Student: The target is the ACT domain-containing protein PheB from Bacillota, possibly just one domain: MKEPTFFLVDKKVLPKVYSKVVEAKQYIMNAEAASTSEAARMAGISRSVFYKYKDSVYPYQPEATNRILTVQAVLYDRPGVLMSLVSEFYGAGANILTINQNIPVSGKAMVSISARINNMMGTIDELLALLRNVDGVCSIDNITDQ

The starting antibody Fv is: VH: EVQLQQSGAELVKPGASVKLSCTASGFTITEGYMHWVKQRPEQGLEWIGRILPMLGLTKYDPKFQGKATITADTSSNTAYLQLSSLTSEDTAVYYCARGPYLYYWGQGTTLTVSS VL: DIVLTQSQKFMSTSVGDRVSVTCKASQNVKKALAWYQQKPGQSPKALIYSASSRASGVPDRFTGSGSGTDFTLTISNVQSEDLAEYFCQQISNRSGTFGGGTKLEIK

Here is the predicted structure of the unmutated complex.
């Protein structure tokens, strides 16, 4: 397994200086400061502190709001199974973006479905439970993360 | 906030038809399933069926095939339940609900079928 | 067709007790099962989704367990406001069947 380079950490357990480094980055990004020296001063830190952490501390912000769920399903090759699966996505408010179905082998087909879930009702686990209960579905796996 | 506002109580004669409504606010009904549920006095809940307005698909419990018709009007954000050939067995409270599980429920509409 | 059986239609208990409401499915529904509470004169309210996931605002004393065909709603430290009827429901591509309900009476 790959060792992570970064951790996701609640900022309340971190030194306040990290928040100030992020603040200084915002002053630069928003063109509120003309230089890194000015941005650091506005955030209440030294230029040397800013440079020490600037490449190690980033804001985590899901500004792009496309939350994508990707599942891999194995379906029996029977009429109506895929449509039943599709209906459950839309029934929960998940909007399908892609469907990839392989040619069936030995009466079963692998299907990959990606859906936008920004406005989805309930949790991903709740949807997966419903998908696994669709008649004709052999298996459902969440493969969203790379 | 999500709300499901149902139409008012109905008193109808046997043999007539009735159309109950359920208007959604806080979401658009094309964003998921809308369900209808029947509850007779001192009895349990009976699922009537659902509509998926995005795709225009309906599904009914076999017990309600021919009795119930579920429709939706996306322009008014309203789901409807039509019941035909009413009998005393149709006297009940009717709920609309939203979701694949029934996350949100309307307040219920009392239908009384009486001669 | 899937049938949900709640074998106990009526249960009586006391404040502070622990009670379990059961639901048995005629077929494997995996974890696609929900529990609802209906207090007298009110609309049903969701308690548990996906067999064990507590709905928003539901006290920790309500827990759901089971998968496949046998499911249980457990209420620990029963309170007087838990006087209600409890329903299980499965939702499949073919139907959205409810159990027959279990009325819980306090004292």
């Amino acid at each position: 397994m790959k060792e992570p380079t970064f951790f996701l950490v609640d900022k309340k357990v971190l030194p306040k200086v990290y928040s100030k480094v992020v603040e200084a980055k915002q002053y630069i990004m928003n063109a509120e400061a003309a230089s890194t020296s000015e941005a650091a001063r506005m955030a209440g830190i030294s230029r040397s502190v800013f440079y020490k952490y600037k490449d190690s501390v980033y804001p985590y912000q899901p500004e792009a709001t496309n939350r994508i769920l990707t599942v891999q399903a194995v379906l029996y090759d029977r009429p109506g199974v895929l449509m039943s699966l599709v209906s459950e996505f839309y029934g929960a408010g998940a909007n399908i973006l892609t469907i990839n179905q392989n040619i069936p082998v030995s009466g079963k087909a692998m299907v990959s479905i990606s859906a936008r879930i920004n406005n989805m009702m309930g949790t991903i686990d709740e949807l997966l439970a419903l998908l696994r209960n669709v008649d004709g579905v052999c298996s459902i796996d969440n493969i969203t993360d790379q | 906030e999500v709300q499901l506002q149902q139409s008012g109580a109905e008193l109808v004669k046997p043999g007539a038809s009735v159309k109950l409504s359920c208007t959604a606010s806080g979401f658009t009904i094309t964003e998921g399933y809308m369900h209808w549920v029947k509850q007779r006095p001192e009895q349990g809940l009976e699922w009537i069926g659902r509509i998926l307005p995005m795709l225009g698909l309906t599904k009914y419990d076999p017990k309600f095939q021919g009795k119930a018709t579920i429709t939706a009007d996306t322009s008014s954000n309203t789901a409807y339940l039509q019941l035909s050939s009413l009998t005393s067995e149709d006297t009940a409270v009717y709920y609309c609900a939203r979701g694949p599980y029934l996350y949100y429920w309307g307040q219920g509409t009392t239908l009384t079928v009486s001669s | 067709d899937i049938v949900l059986t709640q074998s106990q239609k009526f249960m009586s208990t006391s404040v502070g007790d622990r009670v379990s409401v059961t639901c048995k499915a005629s077929q494997n529904v995996k974890k696609a099962l929900a529990w609802y509470q209906q207090k007298p004169g009110q609309s049903p309210k969701a308690l548990i989704y996906s067999a064990s996931s507590r709905a928003s605002g539901v006290p920790d004393r309500f827990t759901g367990s089971g998968s496949g065909t046998d499911f249980t709603l457990t209420i620990s430290n029963v309170q007087s406001e838990d006087l209600a009827e409890y329903f299980c429901q499965q939702i499949s591509n073919r139907s959205g069947t409810f159990g027959g309900g279990t009325k819980l009476e306090i004292k």

All structures here are predicted, and binding outcomes are inferred from them rather than measured.

Would H:Gly99Arg, numbering each chain sequentially, help or hurt the interaction?

Tutor: Hurt, the prediction says. This CDR-H3 glycine only grazes target Gly91 and Met121. Arginine gains a salt bridge to target Glu88 and lies against Leu130, but H:Pro100 loses Leu130, and H:Tyr103 loses target Met121 and Gly122. The long side chain seems to displace its neighbours.

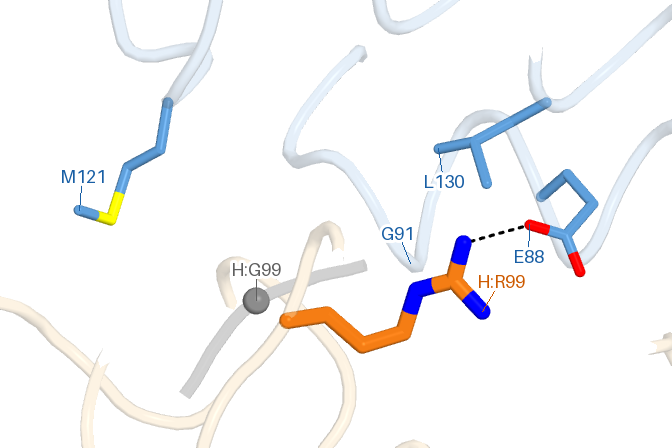
H:Gly99Arg, with the old residue gray, the new one orange, and target Glu88 and Leu130 blue. Each close-up shows one of several predicted models, with close polar atoms joined by dashes; the description keeps to bonds found in a majority of the models.

Student: Does H:Gly32Phe leave affinity intact?

Tutor: No, predicted affinity drops sharply. The CDR-H1 glycine sits lightly against target Tyr90, Gly91, Gly93 and Met121. With phenylalanine, the antibody cannot be placed reliably, suggesting there is no room for a ring.

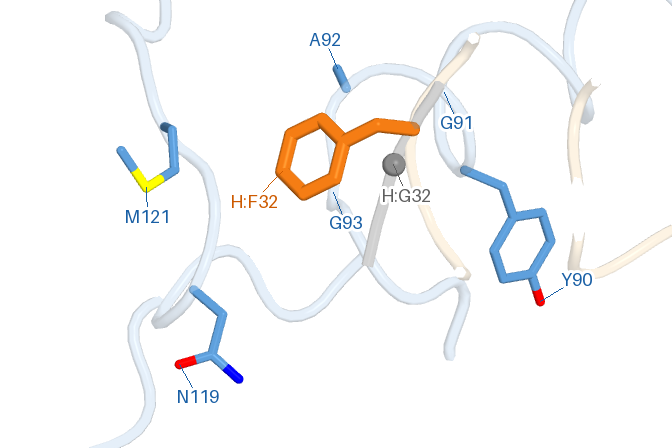
H:Gly32Phe with target Tyr90, Gly91, Gly93 and Met121.

Student: Is the H:Leu52Ile variant predicted to bind more strongly?

Tutor: No, far more weakly, with no dependable binding mode predicted. This CDR-H2 leucine rests on target Ser87 and Tyr90. Isoleucine is similarly hydrophobic but branches nearer the backbone, so shape probably matters here.

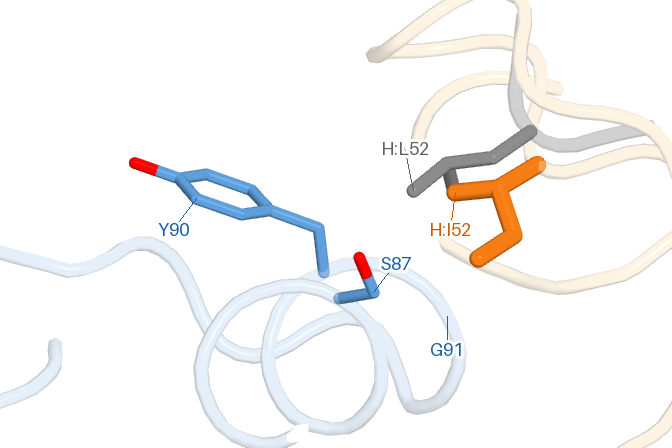
H:Leu52Ile with target Ser87, Tyr90 and Gly91.

Student: How does H:Gly32Tyr/H:Arg98Lys affect recognition of the target?

Tutor: Predicted recognition suffers badly, and the antibody's placement becomes uncertain. H:Arg98 in CDR-H3 normally leans on target Met121, and lysine keeps its charge but not its flat guanidinium group. Another ring replacing H:Gly32 could explain the loss, though this step cannot separate the mutations.

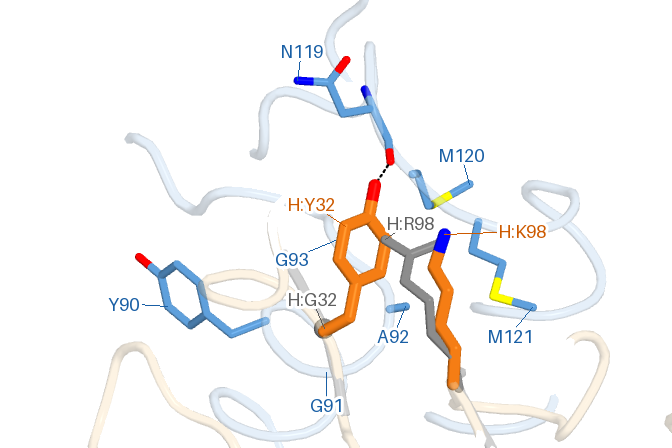
H:Gly32Tyr/H:Arg98Lys with target Tyr90, Gly91, Gly93 and Met121.

Student: Does the H:Pro100Lys variant bind less or more avidly than the best design so far?

Tutor: Much less avidly, by prediction, and no convincing complex emerges. The CDR-H3 proline nestles against target Ala92, Met121 and Leu130. Lysine brings a charge to that hydrophobic patch and may also loosen the loop.

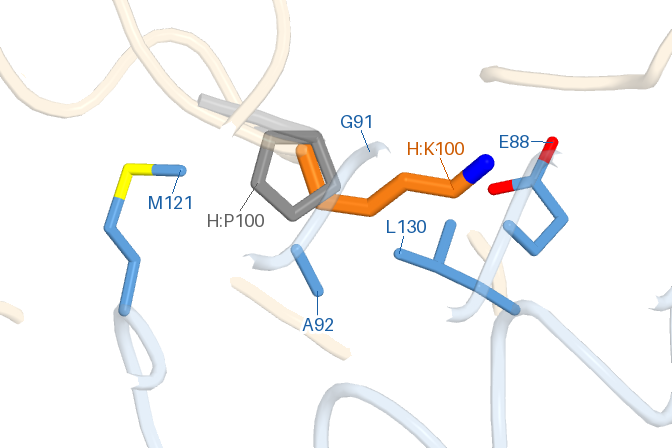
H:Pro100Lys laid onto the earlier design's pose, with target Ala92, Met121 and Leu130.

Student: With H:Tyr101Arg, would you call the result a stronger or weaker binder?

Tutor: Weaker, as modelled. This CDR-H3 tyrosine covers target Glu126 and Leu130. Arginine forms a salt bridge with Glu126 but leaves Leu130, while H:Tyr103 loses its hydrogen bond to Glu126 and its packing against target Met121 and Gly122. Again, a new charge pair apparently cannot repay the lost contacts.

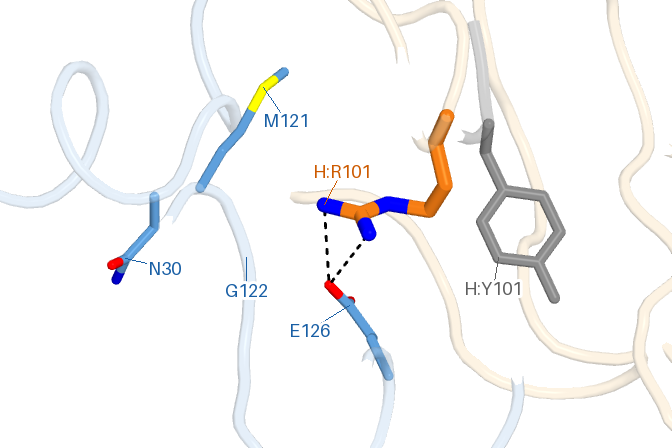
H:Tyr101Arg with target Met121, Gly122 and Glu126, the old binder laid onto the new pose.

Student: Would L:Asn93Ser help or hurt?

Tutor: Neither, really, in the prediction. The CDR-L3 asparagine hydrogen-bonds to target Ser84 and the Asp135 backbone, and touches Val134. The shorter serine only skims target Glu88, Val134 and Asp135. The contacts don't explain why that costs so little. The starting design remains the best so far.

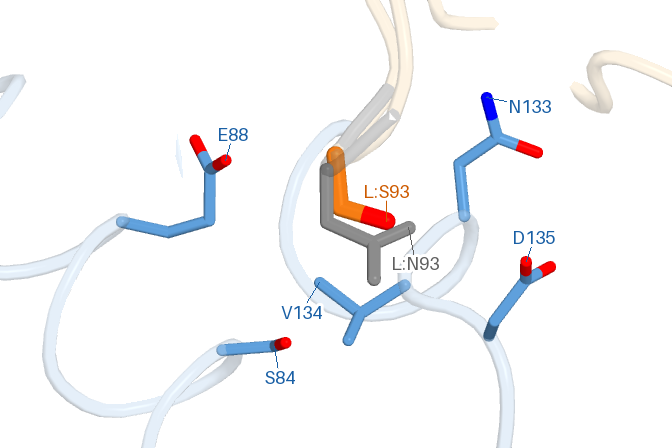
L:Asn93Ser with target Ser84, Val134 and Asp135.

Student: Does H:Met54Gln/L:Ser50Gly leave affinity unchanged?

Tutor: No, predicted affinity actually increases, and both mutations are kept. In CDR-H2, glutamine settles against target Tyr90, which methionine only brushed. In CDR-L2, glycine gives up serine's contact with target Glu126, but L:Ser53 now meets that glutamate and H:Tyr101 hydrogen-bonds to its backbone. H:Tyr33 gains a hydrogen bond to target Ser87, while L:Lys30 loses one to the target's Arg132 backbone. This step alone cannot credit either mutation.

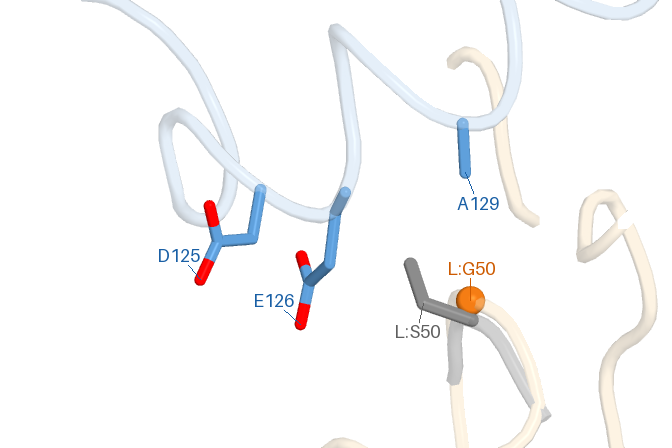
L:Ser50Gly with target Asp125, Glu126 and Ala129.

Student: Is the L:Val29Ile variant predicted to bind more strongly?

Tutor: No, it appears comparable, so valine stays. Either CDR-L1 side chain scarcely reaches target Asn133. The L:Lys30 hydrogen bond returns while the two just gained disappear, apparently an even trade.

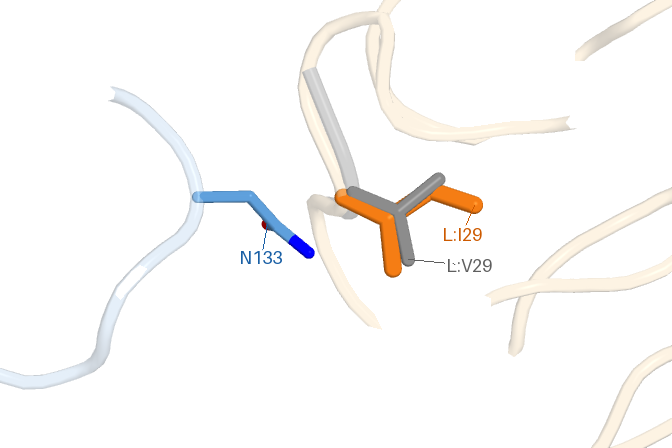
L:Val29Ile with target Asn133.

Student: What does L:Asn93Ser do to recognition in the current design?

Tutor: Predicted recognition improves, and serine is carried forward. Here asparagine already lacks its hydrogen bond to target Ser84. Serine keeps the contact with target Val134 and the bond to the Asp135 backbone, and L:Ser53 gains a hydrogen bond to target Glu126. A mutation's value can evidently depend on the rest of the design.

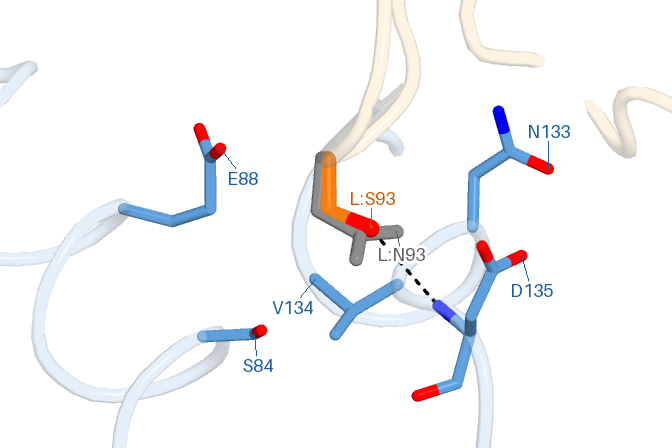
L:Asn93Ser with target Ser84, Val134 and Asp135.

Student: Does the L:Ser93Asp variant bind less or more avidly?

Tutor: Far less avidly, as computed. Aspartate holds no stable contact, plausibly because target Glu88 and Asp135 repel it while tolerating neutral serine or asparagine. L:Arg94 comes against Glu88, but H:Tyr33 loses its packing there, and it and H:Tyr101 each lose a hydrogen bond.

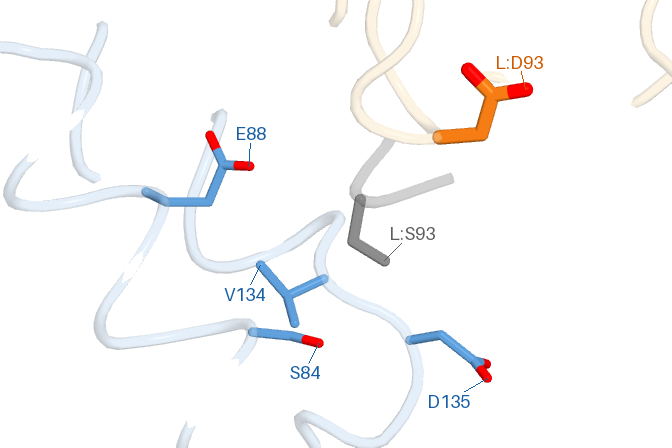
L:Ser93Asp with target Glu88, Val134 and Asp135.

Student: Would H:Tyr101Leu/L:Lys31Leu make a stronger or weaker binder?

Tutor: A much weaker one is predicted. H:Leu101 still touches target Glu126 but loses the bond to its backbone and the contact with Leu130, and L:Ser53 lets go of Glu126. In CDR-L1, L:Leu31 loses lysine's faint contact with target Ala129. Removing the tyrosine's ring and hydroxyl looks the likelier cause, though it isn't isolated.

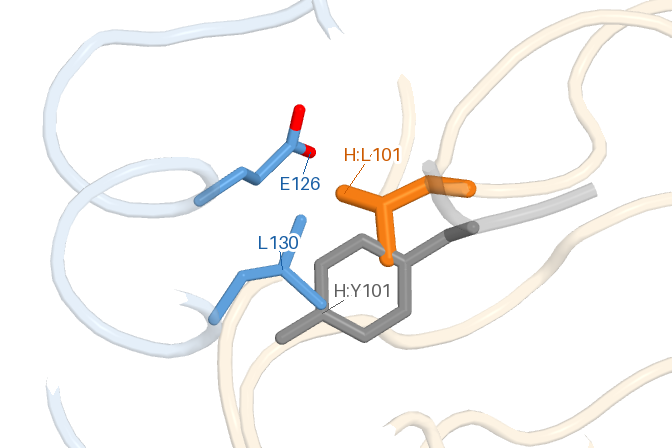
H:Tyr101Leu with target Glu126 and Leu130, the old binder laid onto the new pose.

Student: Would L:Gly50Ser help or hurt?

Tutor: It is predicted to hurt, so glycine stays. Serine regains its contact with target Glu126, but L:Ser53 loses its hold on that residue and H:Tyr101 loses the bond to its backbone. This reversal isolates the glycine's contribution, which may be to leave its neighbours room.

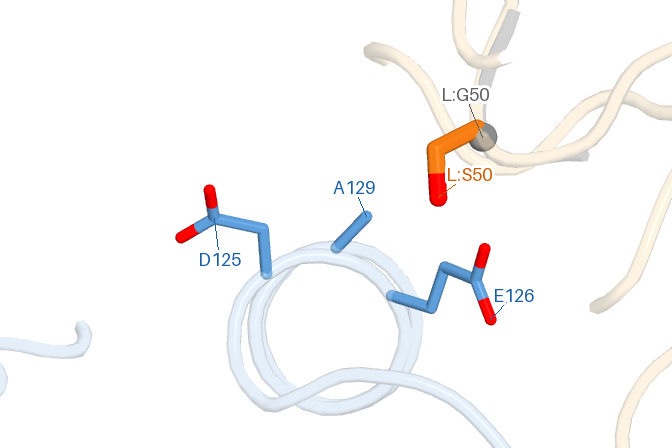
L:Gly50Ser with target Glu126 and Ala129, the old binder laid onto the new pose.

Student: Does L:Lys31Glu leave affinity intact?

Tutor: Yes, predicted affinity is about the same, and lysine is retained. Both residues merely graze target Ala129, which probably explains why reversing the charge matters so little.

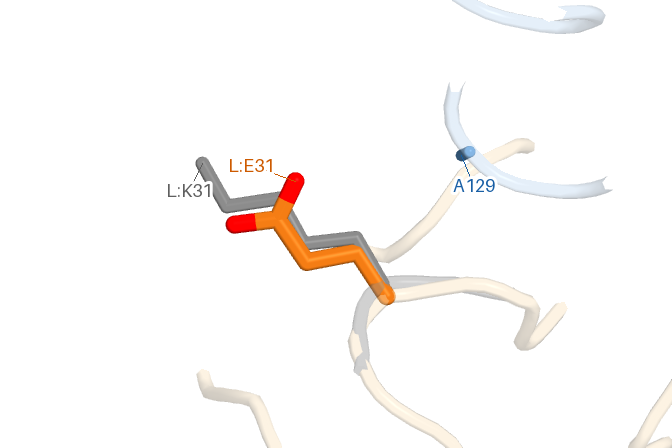
L:Lys31Glu with target Ala129.

Student: Is the L:Tyr49Asn variant predicted to bind more strongly?

Tutor: Yes, it is expected to bind more strongly, and the mutation is kept. This framework position lies against target Glu126 with either residue, and L:Ser93 loses its bond to the target's Asp135 backbone. A smaller polar side chain may fit more easily, but the contacts don't explain the gain.

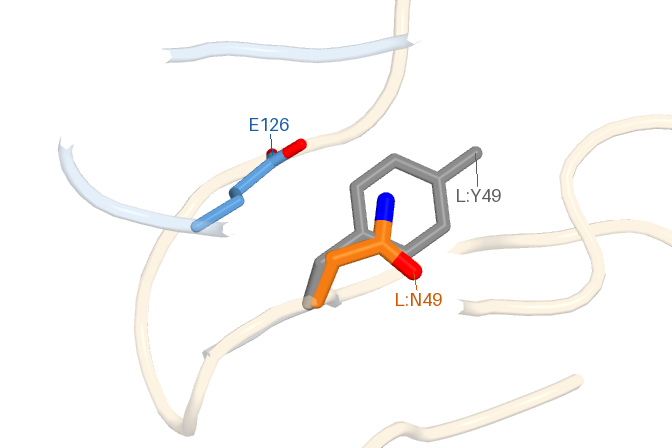
L:Tyr49Asn with target Glu126.

Student: How does H:Tyr103Phe/L:Asn49His affect recognition?

Tutor: Modelled recognition suffers greatly. In CDR-H3, phenylalanine lacks the hydroxyl for bonding to target Glu126, and it also loses target Met121 and Gly122. Histidine gains a hydrogen bond to Glu126, but H:Tyr101 and L:Ser53 lose theirs. Either mutation could be disrupting this network, and neither is kept.

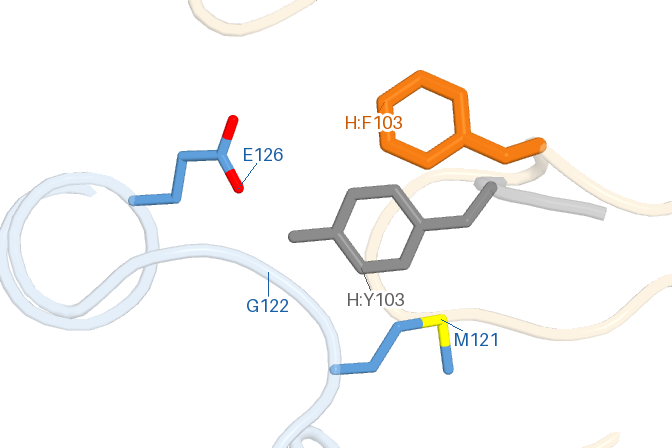
H:Tyr103Phe with target Met121, Gly122 and Glu126.

Student: Which design is best overall?

Tutor: The one carrying H:Met54Gln/L:Tyr49Asn/L:Ser50Gly/L:Asn93Ser. It is predicted to bind far better than the start, with a confidently modelled interface.

Its sequence is: VH: EVQLQQSGAELVKPGASVKLSCTASGFTITEGYMHWVKQRPEQGLEWIGRILPQLGLTKYDPKFQGKATITADTSSNTAYLQLSSLTSEDTAVYYCARGPYLYYWGQGTTLTVSS VL: DIVLTQSQKFMSTSVGDRVSVTCKASQNVKKALAWYQQKPGQSPKALINGASSRASGVPDRFTGSGSGTDFTLTISNVQSEDLAEYFCQQISSRSGTFGGGTKLEIK

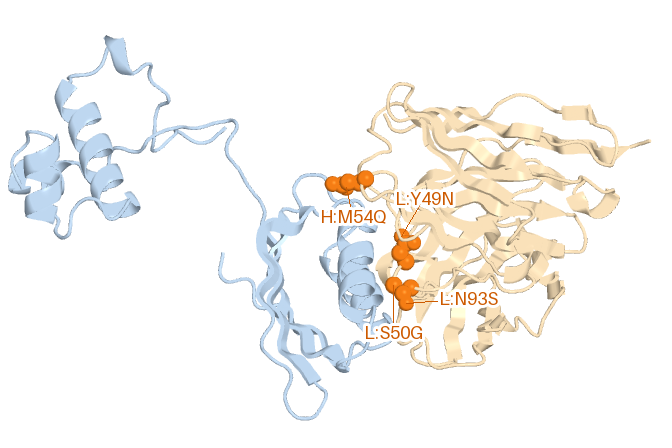
The final complex, with the target pale blue, the binder pale orange and the mutated side chains as orange spheres.

Student: What does this target want from a binder?

Tutor: The predictions favor hydrophobic rings over target Ala92, Met121 and Leu130, supplied by H:Pro100, H:Tyr101 and H:Tyr103. Around target Glu126 they favor neutral hydrogen-bond partners, namely those tyrosines and L:Ser53, with the small L:Gly50 and L:Asn49 alongside.

Along the target helix from Ser87 to Gly91, they favor H:Tyr33 for hydrogen bonds, H:Arg50 for a salt bridge to target Glu88, and H:Leu52 and H:Gln54 against target Tyr90. The first two rest on contacts alone, and the glutamine's effect is never isolated. Beside target Val134 and Asp135, they prefer the small, neutral L:Ser93.

They argue against rings replacing H:Gly32, isoleucine replacing H:Leu52, an acid replacing L:Ser93, and long positive side chains at H:99 through H:101, even where these offer a salt bridge.